# Reworking a minibinder for an IclR-like helix-turn-helix domain

The target is an IclR-like helix-turn-helix domain-containing protein from Actinomycetes.

Target sequence: MSLAECPPERRASLLLFGNRHKLELMAAFAQAEDGRVNLSDLAHEQGVPASVYYAPVNDLLRAGLVEKLPRQLPERRRWYRRSDSSVWPCVRALAVELSTIEVKAS

Starting binder sequence: SMEKEIERARIMKEIDRLEAADMKAHYKLYKMKETGKASKEEVKKQIRKVRRLKRKIDKEFKKLMAV

Structure prediction before any mutation:
């Protein structure tokens, strides 16, 4: 698949992190008001299958950057929450910078 | 009761196990379609696995709600 066929932000994610969807997942965690993300809701917002996030979220769990929240019945949806880490301000800054680069695209 | 709470905990643990398996199965199916390397039969087999896992998870949730 050609890099030119990817949306710019997913191209950046692939080149920087090796996965087209890792950047948008990290940004979703960083930008969430209470730090919580549901993968199906994000997938719906982004127009992709939720499965694109399964390997990236596992990487974040293994890195200790997110945690799986206890299920609160009758809610069946699985929620994840960003950890309290200095990584998240860096992710927010990165997301802003990459948006600026995209706008300036030469 | 304590007995019901123990049973709920057991069912929730099984749901977690099945969900982990389901996530792995879905991701494998996504990669098979993205790379195009898998045969139609391999894709069909993986789709059946995903469907089986969904049915198992739904059944466990029904069991959980009945405790």
């Amino acid at each position: 698949m050609s890099l030119a066929e990817c949306p710019p932000e997913r191209r950046a994610s692939l080149l920087l992190f090796g996965n087209r969807h890792k950047l948008e997942l990290m940004a979703a965690f960083a930008q969430a008001e209470d730090g919580r993300v549901n993968l199906s809701d994000l997938a719906h917002e982004q127009g992709v299958p939720a499965s694109v996030y399964y390997a990236p979220v596992n990487d974040l769990l293994r890195a200790g950057l997110v945690e799986k929240l206890p299920r609160q019945l009758p809610e069946r949806r699985r929620w994840y929450r960003r950890s309290d880490s200095s990584v998240w301000p860096c992710v927010r800054a990165l997301a802003v910078e990459l948006s600026t680069i995209e706008v300036k695209a030469s | 009761s304590m007995e019901k709470e123990i049973e709920r905990a057991r069912i929730m643990k099984e749901i977690d196990r099945l969900e982990a398996a389901d996530m792995k199965a879905h991701y494998k199916l996504y990669k098979m379609k993205e790379t195009g390397k898998a045969s139609k039969e391999e894709v069909k087999k993986q789709i059946r696995k995903v469907r089986r896992l969904k049915r198992k998870i739904d059944k466990e949730f029904k069991k959980l709600m009945a405790v």

Every structure and effect on binding described here is computed, not measured.

## Mutant 1: phenylalanine in place of Ile57

The binder's Ile57, in its second helix, only grazes the target's Arg76. With phenylalanine there, predicted binding is improved, and this becomes the best design so far. The ring rests against Arg76, probably because a flat aromatic face suits arginine's flat, positively charged tip.

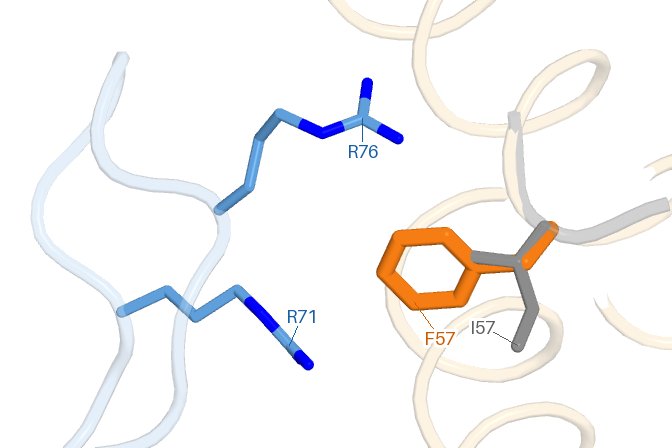
Phenylalanine in place of Ile57 near Arg71 and Arg76, with the old side chain gray, the new one orange and target residues blue. These views use one predicted model apiece and draw its polar contacts as dashes; the text goes by what most predictions agree on, which may be fewer bonds.

## Mutant 2: glutamate in place of Lys44

Lys44, also in the binder's second helix, has no lasting contact with the target. Predicted binding is essentially unchanged, so lysine stays. Glutamate finds no partner either, which probably explains why reversing the charge matters so little.

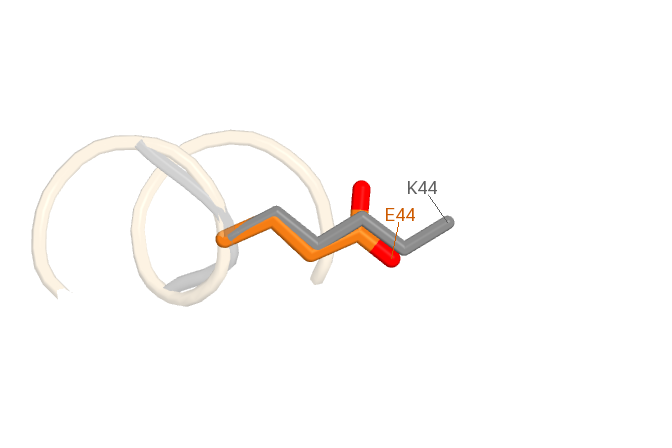
Glutamate in place of Lys44, with no target residue close enough to draw.

## Mutant 3: phenylalanine in place of Tyr27, arginine in place of Leu64

Tyr27, in the binder's first helix, lies against the target's Tyr54 and Ala55, while Leu64, in the second, meets the target's Leu73. The pair comes out behind in the prediction and is dropped. Arg64 still reaches Leu73, but Phe27 merely brushes Ala55. Looser packing at position 27 could be responsible, as could a charge beside the greasy Leu73.

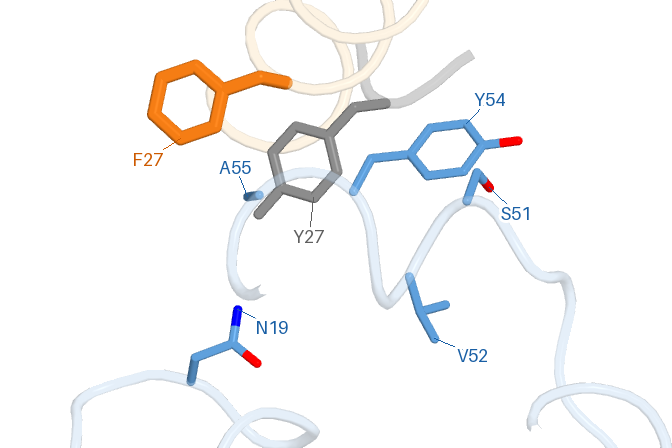
Phenylalanine in place of Tyr27, with the target's Asn19, Val52, Tyr54 and Ala55.

## Mutant 4: tyrosine in place of Asp22, tryptophan in place of Phe61

The binder's Asp22, in the first helix, makes no steady contact, whereas Phe61, in the second, sits against the target's Leu73 and Arg76. The predicted effect is positive, and both changes are kept. Trp61 holds those contacts and adds the target's Arg71, while Tyr22 has no regular partner in this model. The larger ring may cover the target's loop better, though neither change is tested alone.

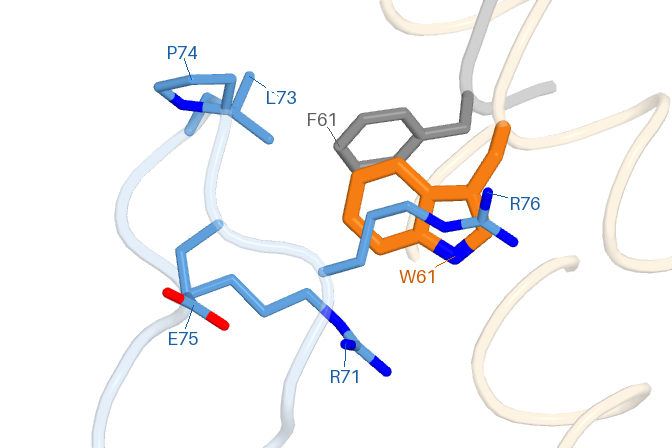
Tryptophan in place of Phe61, beside the target's Arg71, Leu73 and Arg76.

## Mutant 5: asparagine in place of Glu19

The binder's Glu19, in the first helix, forms a salt bridge with the target's Arg71. Predicted binding is sharply reduced, and glutamate stays. The mutant has no reliable modelled position on the target. Asparagine is shorter and neutral, so this arginine-rich patch probably needs glutamate's charge, its reach or both.

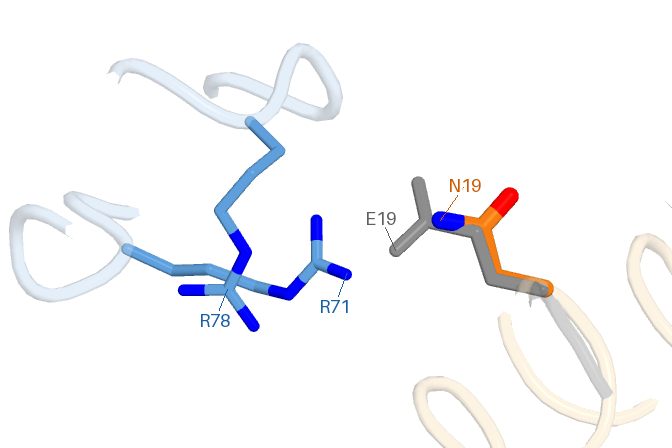
Asparagine in place of Glu19, laid onto the earlier pose near the target's Arg71 and Arg78.

## Mutant 6: leucine in place of Tyr27, arginine in place of Glu34

In the best design so far, Tyr27 contacts the target's Ser51 and Val52. Glu34, further along the first helix, pairs with the target's Arg20 and touches its Met1, including through a backbone hydrogen bond. This mutant falls far behind in the prediction and is discarded, with no trustworthy complex to inspect. Arginine might repel Arg20, and leucine lacks tyrosine's broad ring; either could hurt.

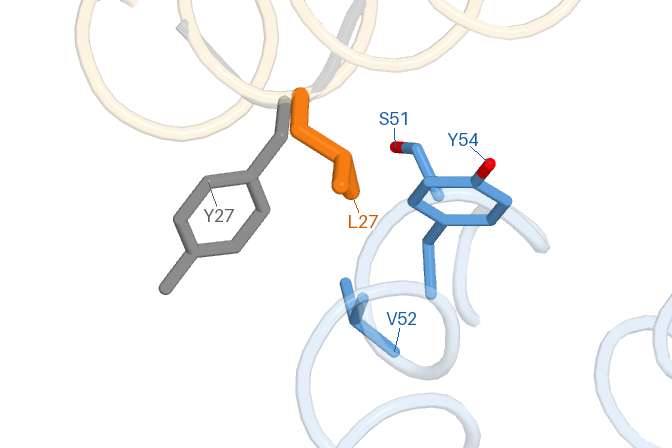
Leucine in place of Tyr27, overlaid on the earlier pose with the target's Ser51, Val52 and Tyr54.

## Mutant 7: asparagine in place of Ala20

The binder's Ala20, in the first helix, nestles against the target's Tyr54. Asparagine is expected to enhance affinity and is carried forward. It only skims the target's Lys68, but the binder's Glu19 gains a salt bridge with the target's Arg78, and its His26 now meets Tyr54. The benefit may come from a small resettling of the helix.

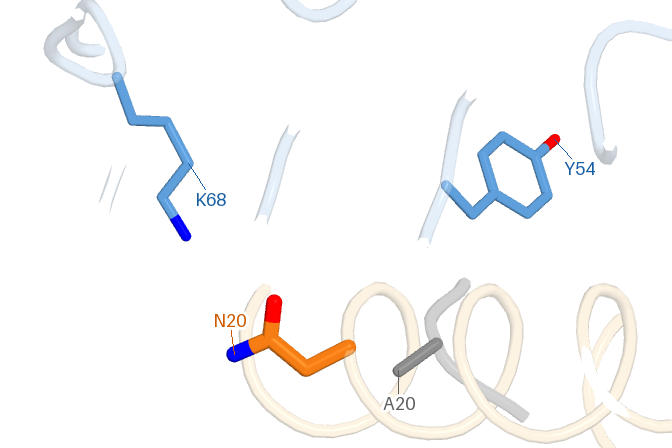
Asparagine in place of Ala20, with the target's Tyr54 and Lys68.

## Mutant 8: alanine in place of Met23, lysine in place of Tyr27

The binder's Met23, in the first helix, leans on the target's Tyr54. Tyr27 now hydrogen-bonds to the target's Asn19 and lies across Val52, Tyr54, Ala55 and Pro56. The predicted effect is strongly negative, and neither change is kept. No convincing pose emerges, plausibly because the two changes together strip much of the packing from this target helix.

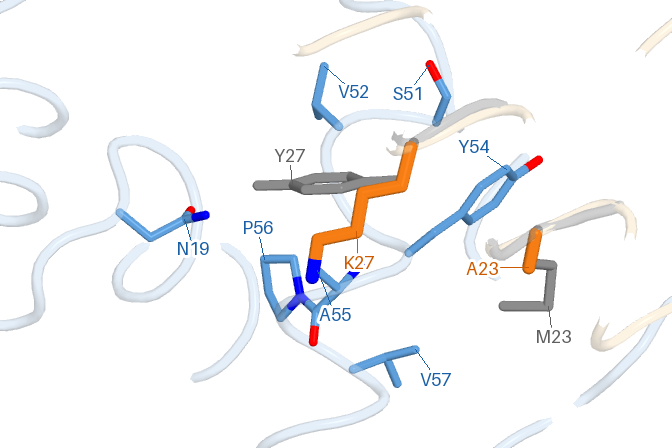
Lysine in place of Tyr27 and alanine in place of Met23, laid onto the earlier pose near the target's Asn19, Val52 and Tyr54.

## Mutant 9: glutamine in place of Met23

This time the binder's Met23, which contacts the target's Tyr54, changes alone. Glutamine is predicted to be harmless but no real help, so methionine stays. Gln23 keeps the Tyr54 contact and adds a hydrogen bond to the target's Tyr80. That bond may only repay the cost of taking a polar group out of water.

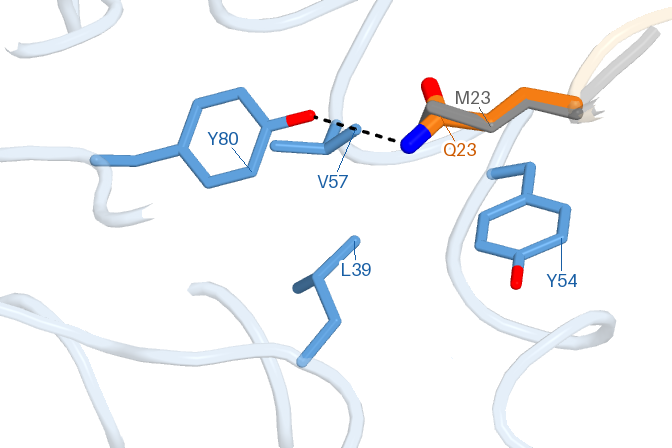
Glutamine in place of Met23, with the target's Tyr54 and Tyr80.

## Mutant 10: glutamine in place of Glu19, alanine in place of Tyr22, phenylalanine in place of Glu34, tyrosine in place of Phe57

The binder's Glu19 pairs with the target's Arg71 and Arg78, and Glu34 with Arg20. Tyr22 has by now settled against the target's Tyr54, and Phe57 rests on Arg76. The set is expected to reduce affinity severely and is dropped. The binder cannot be placed with confidence. Losing both glutamates is a plausible cause, consistent with mutant 5, but the four effects cannot be separated.

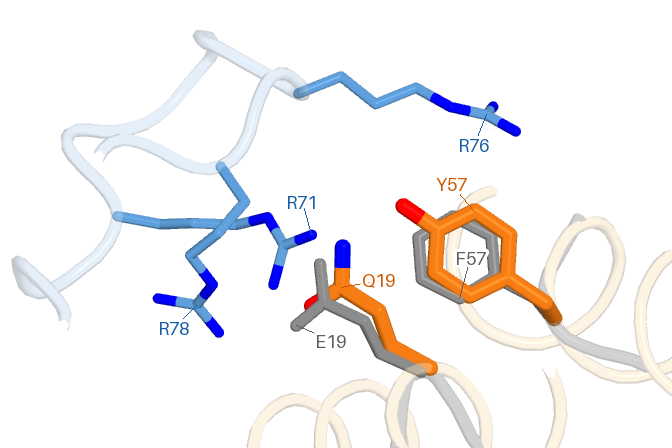
Glutamine in place of Glu19 and tyrosine in place of Phe57, overlaid on the earlier pose with the target's Arg71, Arg76 and Arg78.

## Mutant 11: proline in place of Glu19, alanine in place of Asn20, leucine in place of Met23, phenylalanine in place of Tyr27

Along the binder's first helix, Glu19 bridges the target's Arg71 and Arg78, Asn20 grazes Lys68, and Met23 meets Tyr54. Tyr27 covers the Val52 patch and bonds to the target's Asn19. Predicted binding is greatly reduced, so none is kept. No dependable pose remains. Proline removes the charge and may disrupt the helix, while phenylalanine lacks tyrosine's hydrogen-bonding hydroxyl.

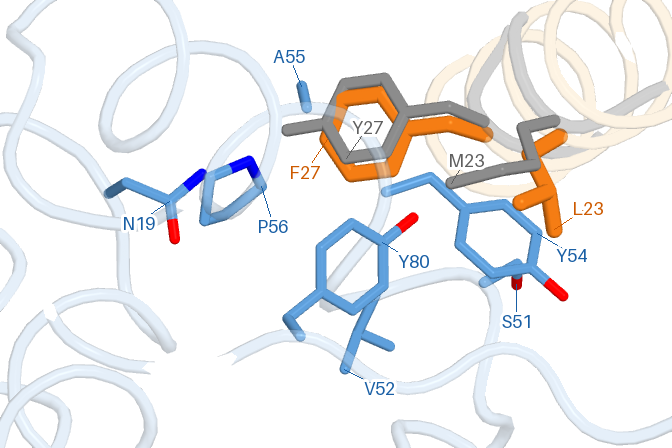
Phenylalanine in place of Tyr27 and leucine in place of Met23, laid onto the earlier pose near the target's Asn19, Tyr54 and Tyr80.

## Mutant 12: isoleucine in place of Lys59

Lys59, in the binder's second helix, has no steady partner on the target. The mutant comes out about level in the prediction and is not adopted. Isoleucine also stays clear of the target, suggesting that this position contributes little to the interface.

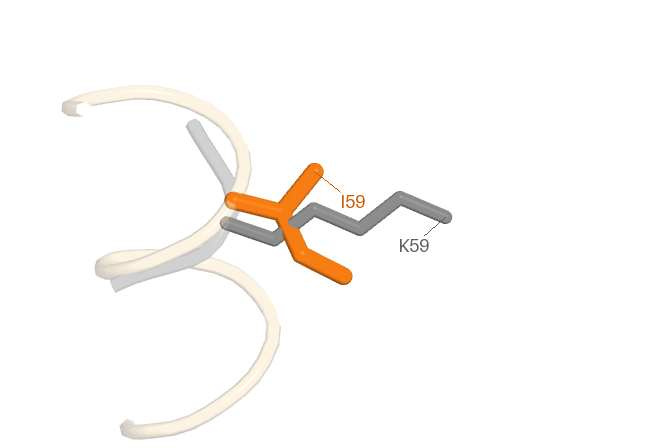
Isoleucine in place of Lys59, with no target residue near enough to show.

## Mutant 13: phenylalanine in place of Met23, tyrosine in place of Phe57, glutamate in place of Asp58, tyrosine in place of Leu64

The binder's Met23 touches the target's Tyr54, and Leu64 touches Leu73. Phe57 lies against the target's Arg76, with which Asp58 forms a salt bridge. The combination is predicted to be very harmful and is set aside.

Three replacements keep their partners, while Tyr57 trades packing on Arg76 for a hydrogen bond to the target's Arg71. The binder's untouched Tyr27 loses its hold on the target's Asn19 and Tyr54. Added bulk may displace the binder, though no single change can be blamed.

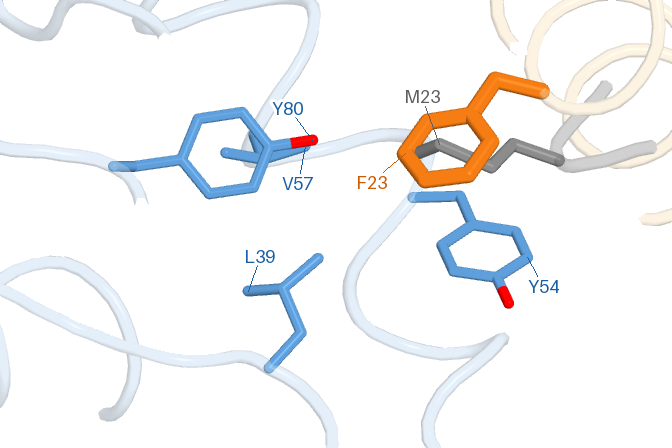
Phenylalanine in place of Met23, with the target's Leu39, Tyr54, Val57 and Tyr80.

## Mutant 14: leucine in place of Met12, glutamine in place of Met23, serine in place of His26, isoleucine in place of Lys59

In the binder's first helix, Met12 lightly touches the target's Arg71 and Leu73, Met23 meets Tyr54, and His26 contacts Ser51 and Tyr54. Lys59 has no regular partner. This mutant comes out ahead in the prediction, and all four changes are kept.

Gln23 and Ser26 both touch Tyr54, and Gln23 bonds to the target's Tyr80; Leu12 and Ile59 make no lasting contact. Since Gln23 and Ile59 were each neutral alone, the gain may involve Leu12, Ser26 or the combination. The contacts do not clearly explain it.

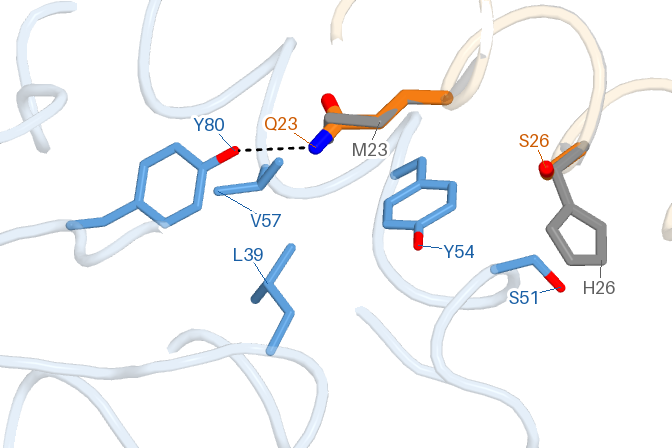
Glutamine in place of Met23 and serine in place of His26, near the target's Ser51, Tyr54 and Tyr80.

## Mutant 15: methionine in place of Gln23

The binder's Gln23 lies against the target's Tyr54 and bonds to Tyr80. Restoring methionine leaves predicted binding about unchanged, so glutamine stays. Met23 keeps the packing without the hydrogen bond. As in mutant 9, a flexible side chain against Tyr54 seems sufficient.

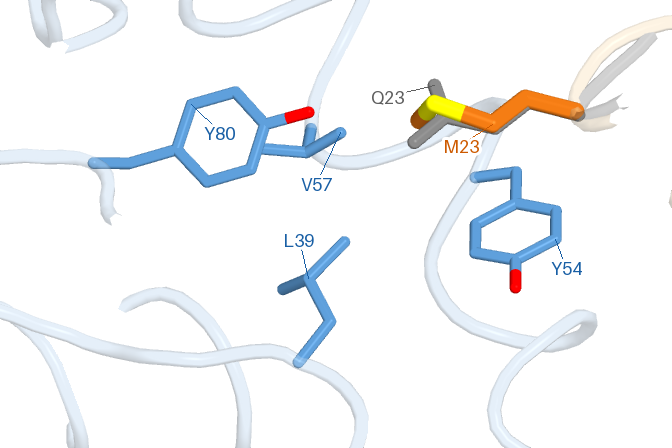
Methionine in place of Gln23, with the target's Tyr54 and Tyr80.

## Mutant 16: histidine in place of Asn20, aspartate in place of Tyr27

The binder's Asn20 now hydrogen-bonds to the target's Lys68, while Tyr27 bonds to the target's Asn19 and covers Val52, Tyr54 and Ala55. The predicted effect is heavily negative, and the pair is dropped. No credible pose is found. A short, charged aspartate probably suits this largely nonpolar patch poorly, though histidine may also disturb the Lys68 bond.

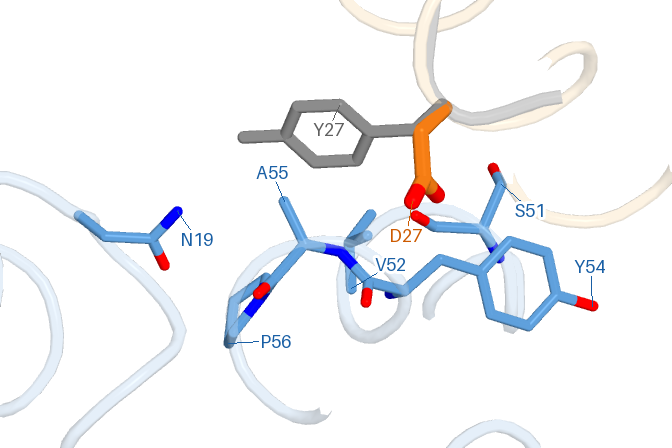
Aspartate in place of Tyr27, overlaid on the earlier pose with the target's Asn19, Val52, Tyr54 and Ala55.

## The final design

Mutant 14 is the best overall, with a confidently modelled interface and predicted binding far better than the start. It carries Leu12, Asn20, Tyr22, Gln23, Ser26, Phe57, Ile59 and Trp61.

Final binder sequence: SMEKEIERARILKEIDRLENAYQKASYKLYKMKETGKASKEEVKKQIRKVRRLKRKFDIEWKKLMAV

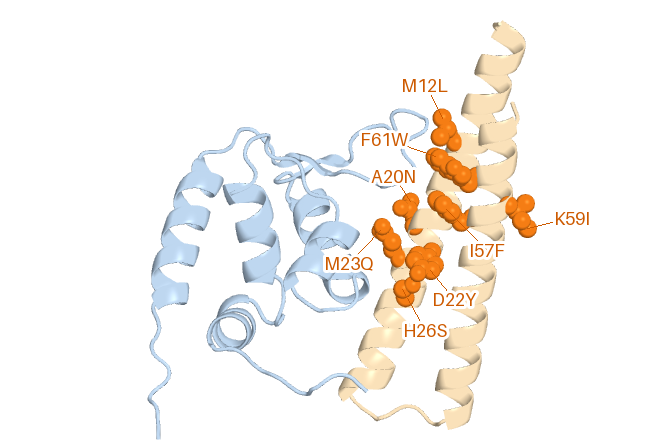
The final complex, with the target pale blue, the binder pale orange and side chains that differ from the start as orange spheres.

## What this target wants from a binder

The predictions favor acidic side chains facing the target's positive charges. Binder Glu19, the best supported, pairs with Arg71 and Arg78; Asp16 with Lys68 and Arg78; Glu34 with Arg20; and Asp58 with Arg76. A polar asparagine at binder position 20 suits the spot near Lys68.

They also favor aromatic rings at binder positions 57 and 61 against the target's loop from Arg71 to Arg76, with nonpolar Leu64 and Met65 meeting its Leu73. Against the target helix bearing Val52 and Tyr54, they favor tyrosine at binder position 27, flanked by Tyr22 and Tyr30, and either methionine or glutamine at 23.

The predictions argue against neutralizing Glu19 or adding bulk at several contact positions at once. Replacing Tyr27 or Glu34 also looks risky, although those changes always came with others. Binder positions 44 and 59 appear to offer little.